Designing a nanobody against a bacterial DUF2249 protein

Our target is a DUF2249 domain-containing protein from bacteria, and the sequence we use may be just one domain of it. The site is a largely helical surface with an adjoining loop, where hydrophobic side chains lie among polar and charged ones.

Here is the target: MNFQKPTGAIYDVRRLPSERKQSAVLSMFDGLRPSQTFTVVLDFDPDKLKRQFEAFFAGEHIWVCLKPGPPEWLIEIARPQSAR

And here is the starting nanobody: QLQLVESGGGLVQAGGSMRLSCAASGTGSIFYMGWHRQAPGKQRELVARIGGGSTSYDDSVKGRFTISRDNTKNTVYLQMNSLKVEDTAVYYCAALAGGLVGGRLSVDDYWGQGTQVTVSS

The two are predicted to dock like this:
Amino acid sequence: MNFQKPTGAIYDVRRLPSERKQSAVLSMFDGLRPSQTFTVVLDFDPDKLKRQFEAFFAGEHIWVCLKPGPPEWLIEIARPQSAR
Amino acid sequence: QLQLVESGGGLVQAGGSMRLSCAASGTGSIFYMGWHRQAPGKQRELVARIGGGSTSYDDSVKGRFTISRDNTKNTVYLQMNSLKVEDTAVYYCAALAGGLVGGRLSVDDYWGQGTQVTVSS
């Protein structure tokens, strides 16, 4: 179990305007507290976003591909319990 | 498009201090800004990040480096104290920002050209 007080929510960005999809994921991540997680449903290849998380949030995030796409990806994003 | 220009690099003796600056210009909503470095023969690594109401540092620089932002100038600074030879690297300013790419909005990463910091013993 990778969450202590999780939102646990599945957040579906497919219904958002294209210009808001990636920023919505970042906003959800900004709101995570240590040990919290969420799952996103994406309709775009997340590889670039994953690399951006690795570049900017090294040691501060967990990224788990639950279902690879296409046509949809399910990605679990979390903060580790030992927030830096 | 967002453009990042670093300044402040150079040669410094071990134990010394140096301040790097990164001025951001152009269009886009900046979510995060940060400093990366790449030492000879090593992979580029995140040094410090600011955004989302917080700051973050690599363990190797905690207590020695401070990232800060001047919101009035859209400029980010890296104050580097107690410099060590191991800090020798090219330092890159980076930003994670929203912008339009090919008619599709995406979060994109932007990088400066880098500035050399050389710490001599």

All the structures are computed models of the two proteins together, so every outcome is a prediction, not a measurement.

At the outset, the target's L26, F56 and F57 meet side chains from the nanobody's framework and its three binding loops, CDR1, CDR2 and CDR3. The target's D30, K48, Q52 and E60 offer polar partners. Swaps are always in the binder, and we compare each candidate with the baseline, the best design so far.

1. We begin with G52S in CDR2, and predicted affinity is about unchanged. Glycine only grazes the target's D30, and serine does the same, so its hydroxyl seems to add little. Elsewhere, binder D59 loses a salt bridge to target R84. We keep the starting design.

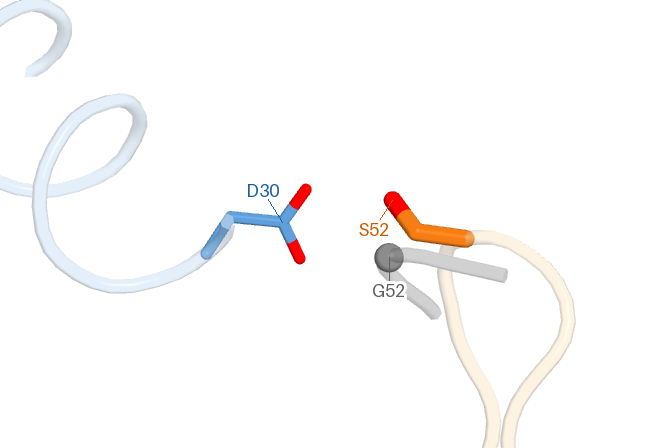
G52S beside target D30, with the old residue in gray, the new one in orange and the target in blue. In every panel, a dashed line is a polar contact in that particular model; some don't hold up in repeat predictions, and the text doesn't count them.

2. L96N with D108S, both in CDR3, is predicted to bind far more weakly. In the baseline, leucine rests against target L26, Q52 and F56, while aspartate forms a salt bridge with target K48. The candidate cannot be placed reliably. Putting an amide on a greasy surface and removing a charge pair could each contribute.

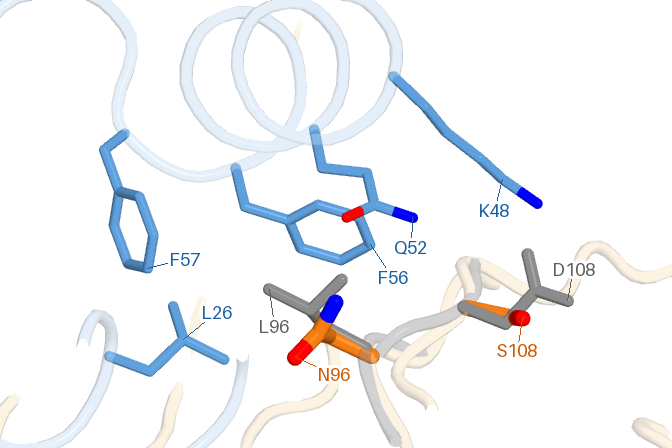
L96N and D108S overlaid on the earlier pose, with target L26, K48, Q52 and F56.

3. Next, Y32H in CDR1 joins R49L in CDR2, and predicted affinity decreases sharply. The tyrosine hydrogen-bonds to target D30 and touches F57. The arginine lies against target F56 and F57, hydrogen-bonds to the F56 backbone and pairs with E60. Leucine can supply neither polar interaction, though without a trustworthy model of this complex we cannot divide the blame.

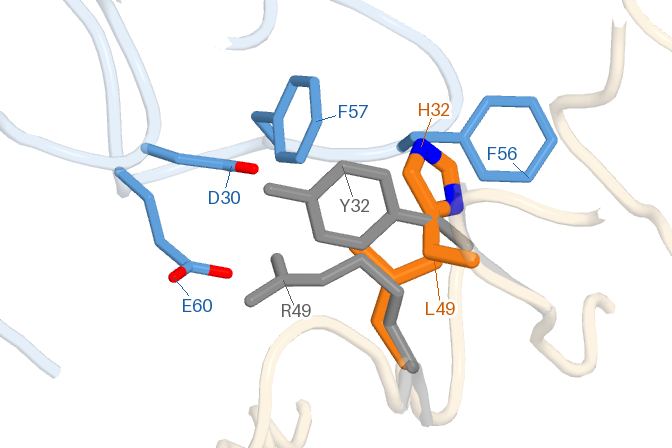
Y32H and R49L superimposed on the earlier pose, near target D30, F56, F57 and E60.

4. Combining R49H and G52K in CDR2 gives a much poorer predicted binder, with no dependable placement. Histidine is shorter than arginine and mostly neutral, so it probably cannot maintain the salt bridge to target E60. Lysine near target D30 might seem attractive, but it does not rescue the pair.

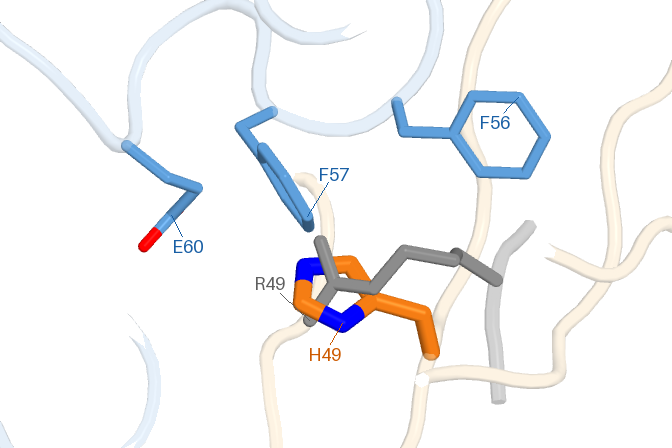
R49H with target F56, F57 and E60.

5. R49P, on its own, is predicted to diminish binding greatly. The binder's position is again uncertain, but this time one swap is responsible. Proline has neither arginine's charge for target E60 nor its reach across the two phenylalanines, and it may also distort the binder's backbone.

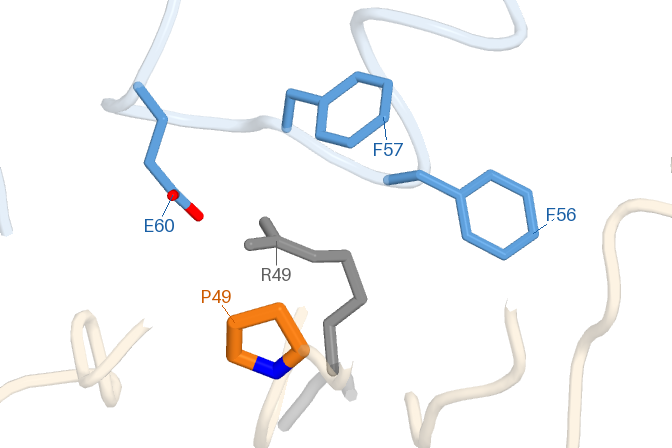
R49P set onto the earlier pose, beside target F56, F57 and E60.

6. L105Y, in CDR3, is predicted to boost binding. Leucine only brushes target E19 and R20, whereas tyrosine settles against E19, plausibly because a broad ring with a polar tip suits this charged patch. Binder S106 and the V107 backbone also gain hydrogen bonds to target K48. Around target R84, binder Y57 gains a backbone hydrogen bond, D59 loses its salt bridge, and the like charge of K62 is no longer close. We carry L105Y forward.

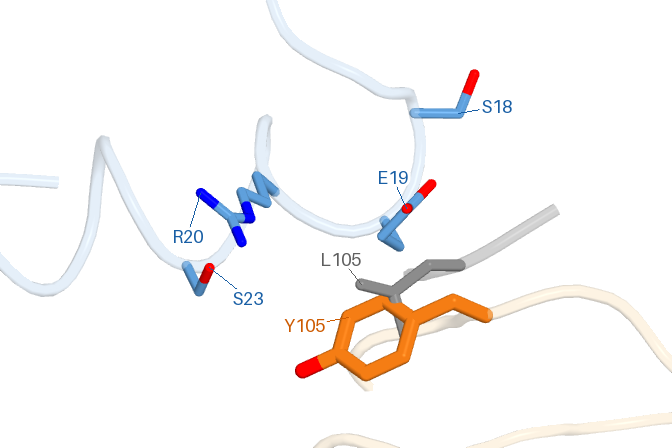
L105Y among target S18, E19, R20 and S23.

7. With Y32A and D108Q, predicted affinity decreases. Alanine gives up the hydrogen bond to target D30 and scarcely reaches F56 and F57. Glutamine holds target K48 through a hydrogen bond in place of a salt bridge, and binder S106 loses its own bond to that lysine. Both the lost ring and the lost charge may matter.

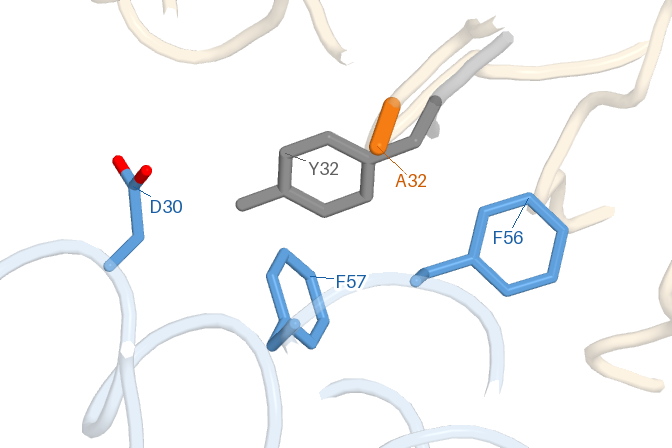
Y32A alongside target D30, F56 and F57.

8. The candidate carrying Y32M and the CDR3 swap S106E is far inferior by the score. Methionine contacts target F56 and F57 but drops the bond to D30, while glutamate turns serine's hydrogen bond with target K48 into a salt bridge. Binder Y57 also loses its bond to target R84. These contacts do not explain so large a decline.

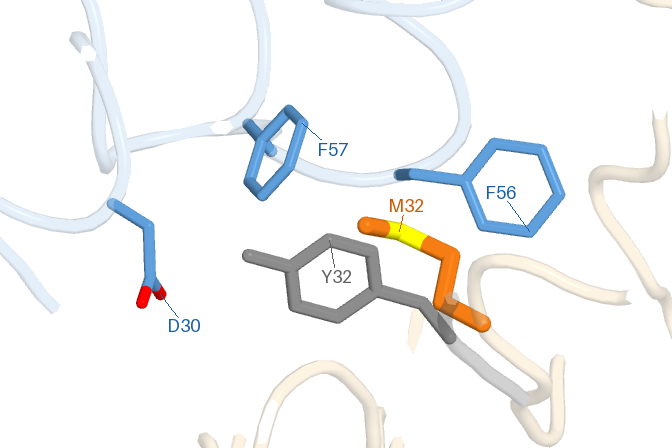
Y32M facing target D30, F56 and F57.

9. D109E lengthens an acidic side chain in CDR3 and leaves predicted binding much the same. Both versions lean on target Q52 and F56, but glutamate lacks the hydrogen bond to Q52. That bond therefore looks dispensable, and the baseline stays as it is.

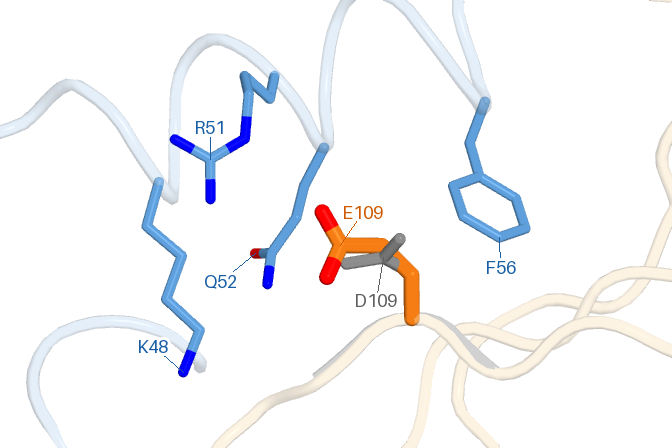
D109E with target K48, R51, Q52 and F56.

10. The same substitution in CDR2, D58E, makes little difference to predicted affinity. Aspartate has a salt bridge with target R84, whereas glutamate finds no lasting partner. This suggests that R84, at the very end of the target chain, contributes little. We do not keep the swap.

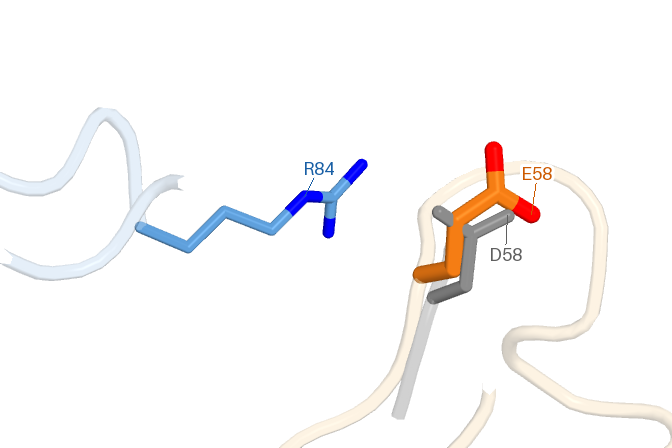
D58E and the target's R84.

11. Now Y32H is paired with V107I in CDR3, and the candidate is predicted to bind more tightly. Histidine preserves tyrosine's hydrogen bond to target D30 and its contact with F57. Where valine rests on target Q22, isoleucine spans Q22, S23 and L26, keeping backbone hydrogen bonds to K48 and Q52 but losing the one to Q22. Binder S56 gains contact with target E60, and binder R49 loses its bond to the target backbone. Isoleucine's extra reach is a plausible cause, although neither swap is tested alone. Both enter the baseline.

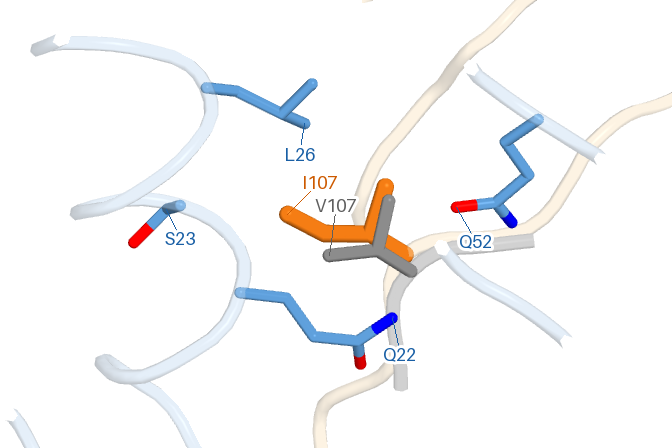
V107I beside target Q22, S23, L26 and Q52.

12. R49G together with D109K is predicted to diminish binding severely, and no convincing complex emerges. Glycine removes the side chain that meets target F56, F57 and E60. Lysine reverses the charge of a residue lying against target Q52 and F56, and might be repelled by the target's nearby K48.

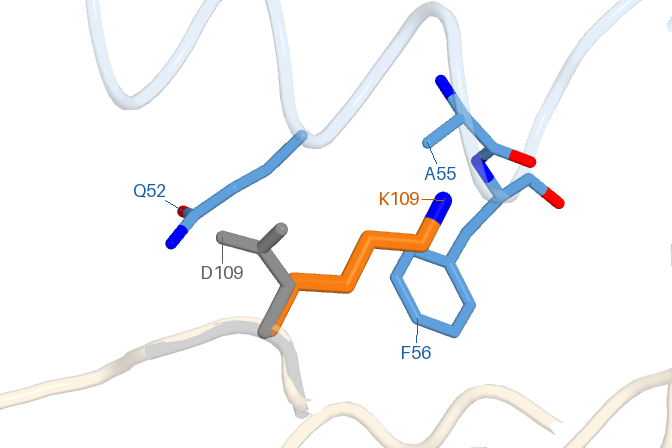
D109K overlaid on the earlier pose, with target Q52, A55 and F56.

13. Two asparagines, H32N and Y105N, make a poorer predicted binder. The first still touches target F57 but loses the bond to D30, and the second only skims target E19. Binder I107 also loses its backbone bond to target Q52. Small amides may simply cover these surfaces less well than rings do.

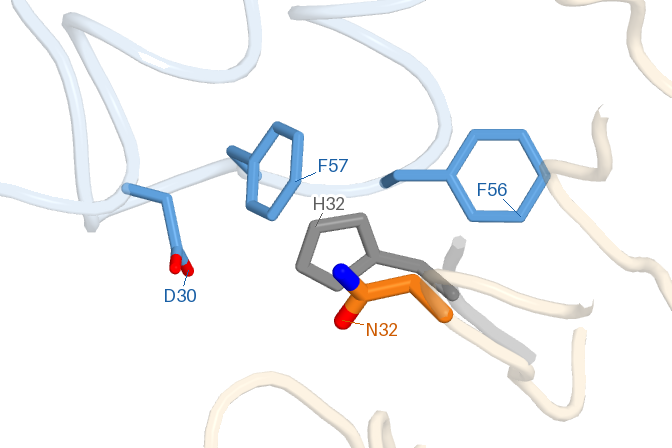
H32N near target D30, F56 and F57.

14. With two glutamines, H32Q and D108Q, the nanobody is predicted to bind more weakly. Binder Q32 lies against target F56 and F57 without bonding to D30, and the salt bridge to target K48 becomes a hydrogen bond. This echoes candidate 7, but both also alter binder position 32, so the cost of neutralizing D108 remains unresolved.

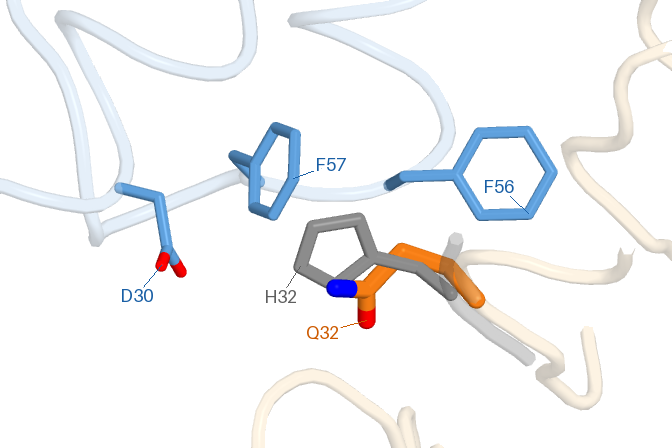
H32Q with target D30, F56 and F57.

15. Predicted affinity decreases steeply with L96V and I107P, and the model cannot settle on an arrangement. Valine has less reach than the leucine that meets target L26, Q52 and F56. Proline constrains the loop and removes a backbone NH where isoleucine makes backbone bonds to target K48 and Q52. Either could unseat CDR3.

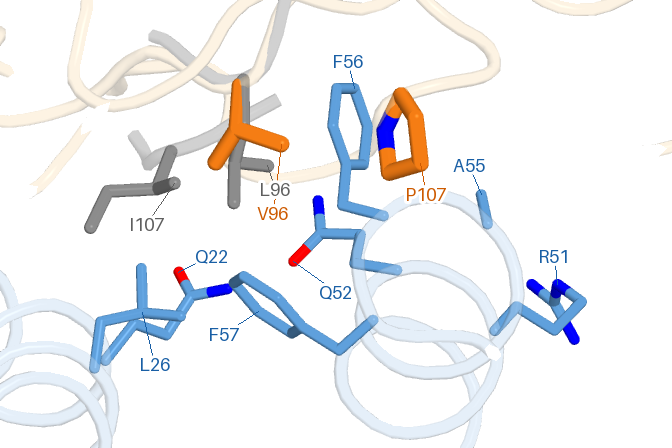
L96V and I107P placed on the earlier pose, among target Q22, L26, Q52 and F56.

16. Back in CDR2, G52Y with S56K is far inferior by the score and yields no reliable geometry. The baseline serine touches and hydrogen-bonds to target E60, while the glycine sits at the fringe of target D30. Lysine would complement E60 in charge, so the trouble may be bulk at either position.

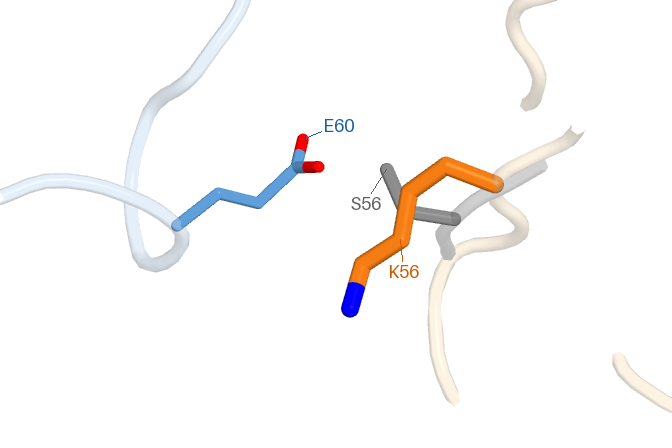
S56K next to target E60.

17. I107A plus D108Y gives a much poorer predicted binder, whose placement is uncertain. Alanine is probably too short to cover target Q22, S23 and L26 as isoleucine does. Tyrosine, meanwhile, puts a large neutral ring where aspartate pairs with target K48.

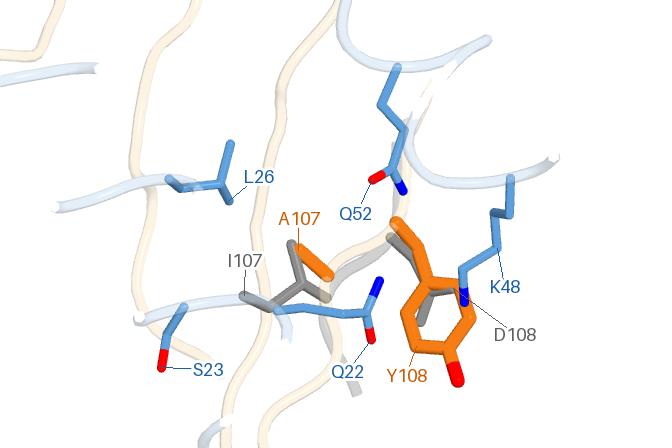
I107A and D108Y mapped onto the earlier pose, with target Q22, S23, L26 and K48.

18. G52S returns alongside A94V in CDR3, and predicted affinity increases. Serine, like glycine, hardly meets target D30. Valine keeps alanine's contact with target F56 and offers it more hydrophobic surface. Binder H32 also gains contact with that ring while losing its hydrogen bond to target D30. Since G52S alone is neutral in the starting design, valine is the likelier contributor, though the background now differs. We keep both.

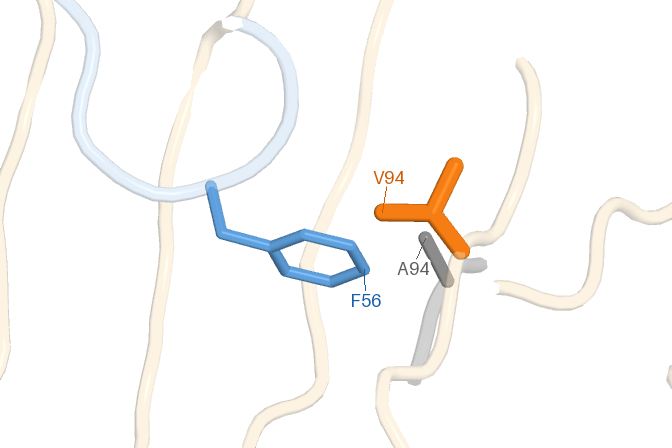
A94V beside target F56.

Candidate 18 is the best design overall. It carries Y32H, G52S, A94V, L105Y and V107I, has a confidently modelled interface, and is predicted to bind far more tightly than the start.

Here is its sequence: QLQLVESGGGLVQAGGSMRLSCAASGTGSIFHMGWHRQAPGKQRELVARIGSGSTSYDDSVKGRFTISRDNTKNTVYLQMNSLKVEDTAVYYCVALAGGLVGGRYSIDDYWGQGTQVTVSS

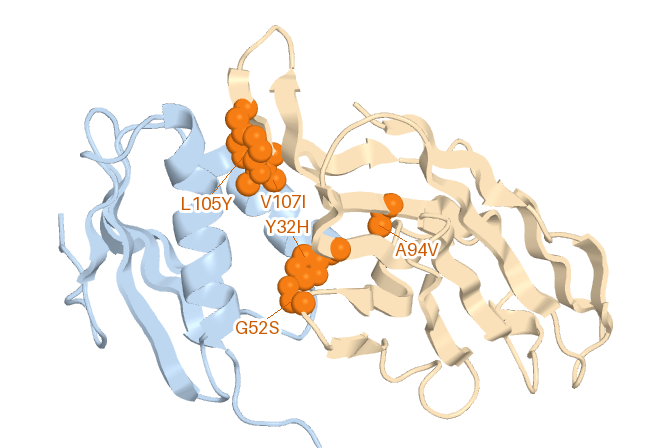
The whole final complex, with the target in pale blue, the binder in pale orange and side chains that differ from the start as orange spheres.

So what does this target want? The predictions favor hydrophobic cover for its F56 and L26. Binder L46, V94 and L96 gather around the phenylalanine, while L96 and I107 cover the leucine. Modest enlargements, to valine at 94 and isoleucine at 107, each belong to a favored pair of swaps.

Around that core, they favor binder R49 lying across the target's phenylalanines and pairing with its E60, and binder D108 facing target K48. They also favor tyrosine at binder position 105 against target E19, and a backbone at 107 free to hydrogen-bond. At binder position 32, histidine or tyrosine appears to suit target F57, although the bond to D30 does not seem essential. Contacts with target R84 look optional.

The predictions argue against replacing binder R49, shortening L96 or I107, neutralizing D108, removing the rings at 32 and 105, or putting bulky residues at both 52 and 56. Most of those warnings rest on paired swaps, so the clearest single-position lessons are arginine at 49 and tyrosine at 105.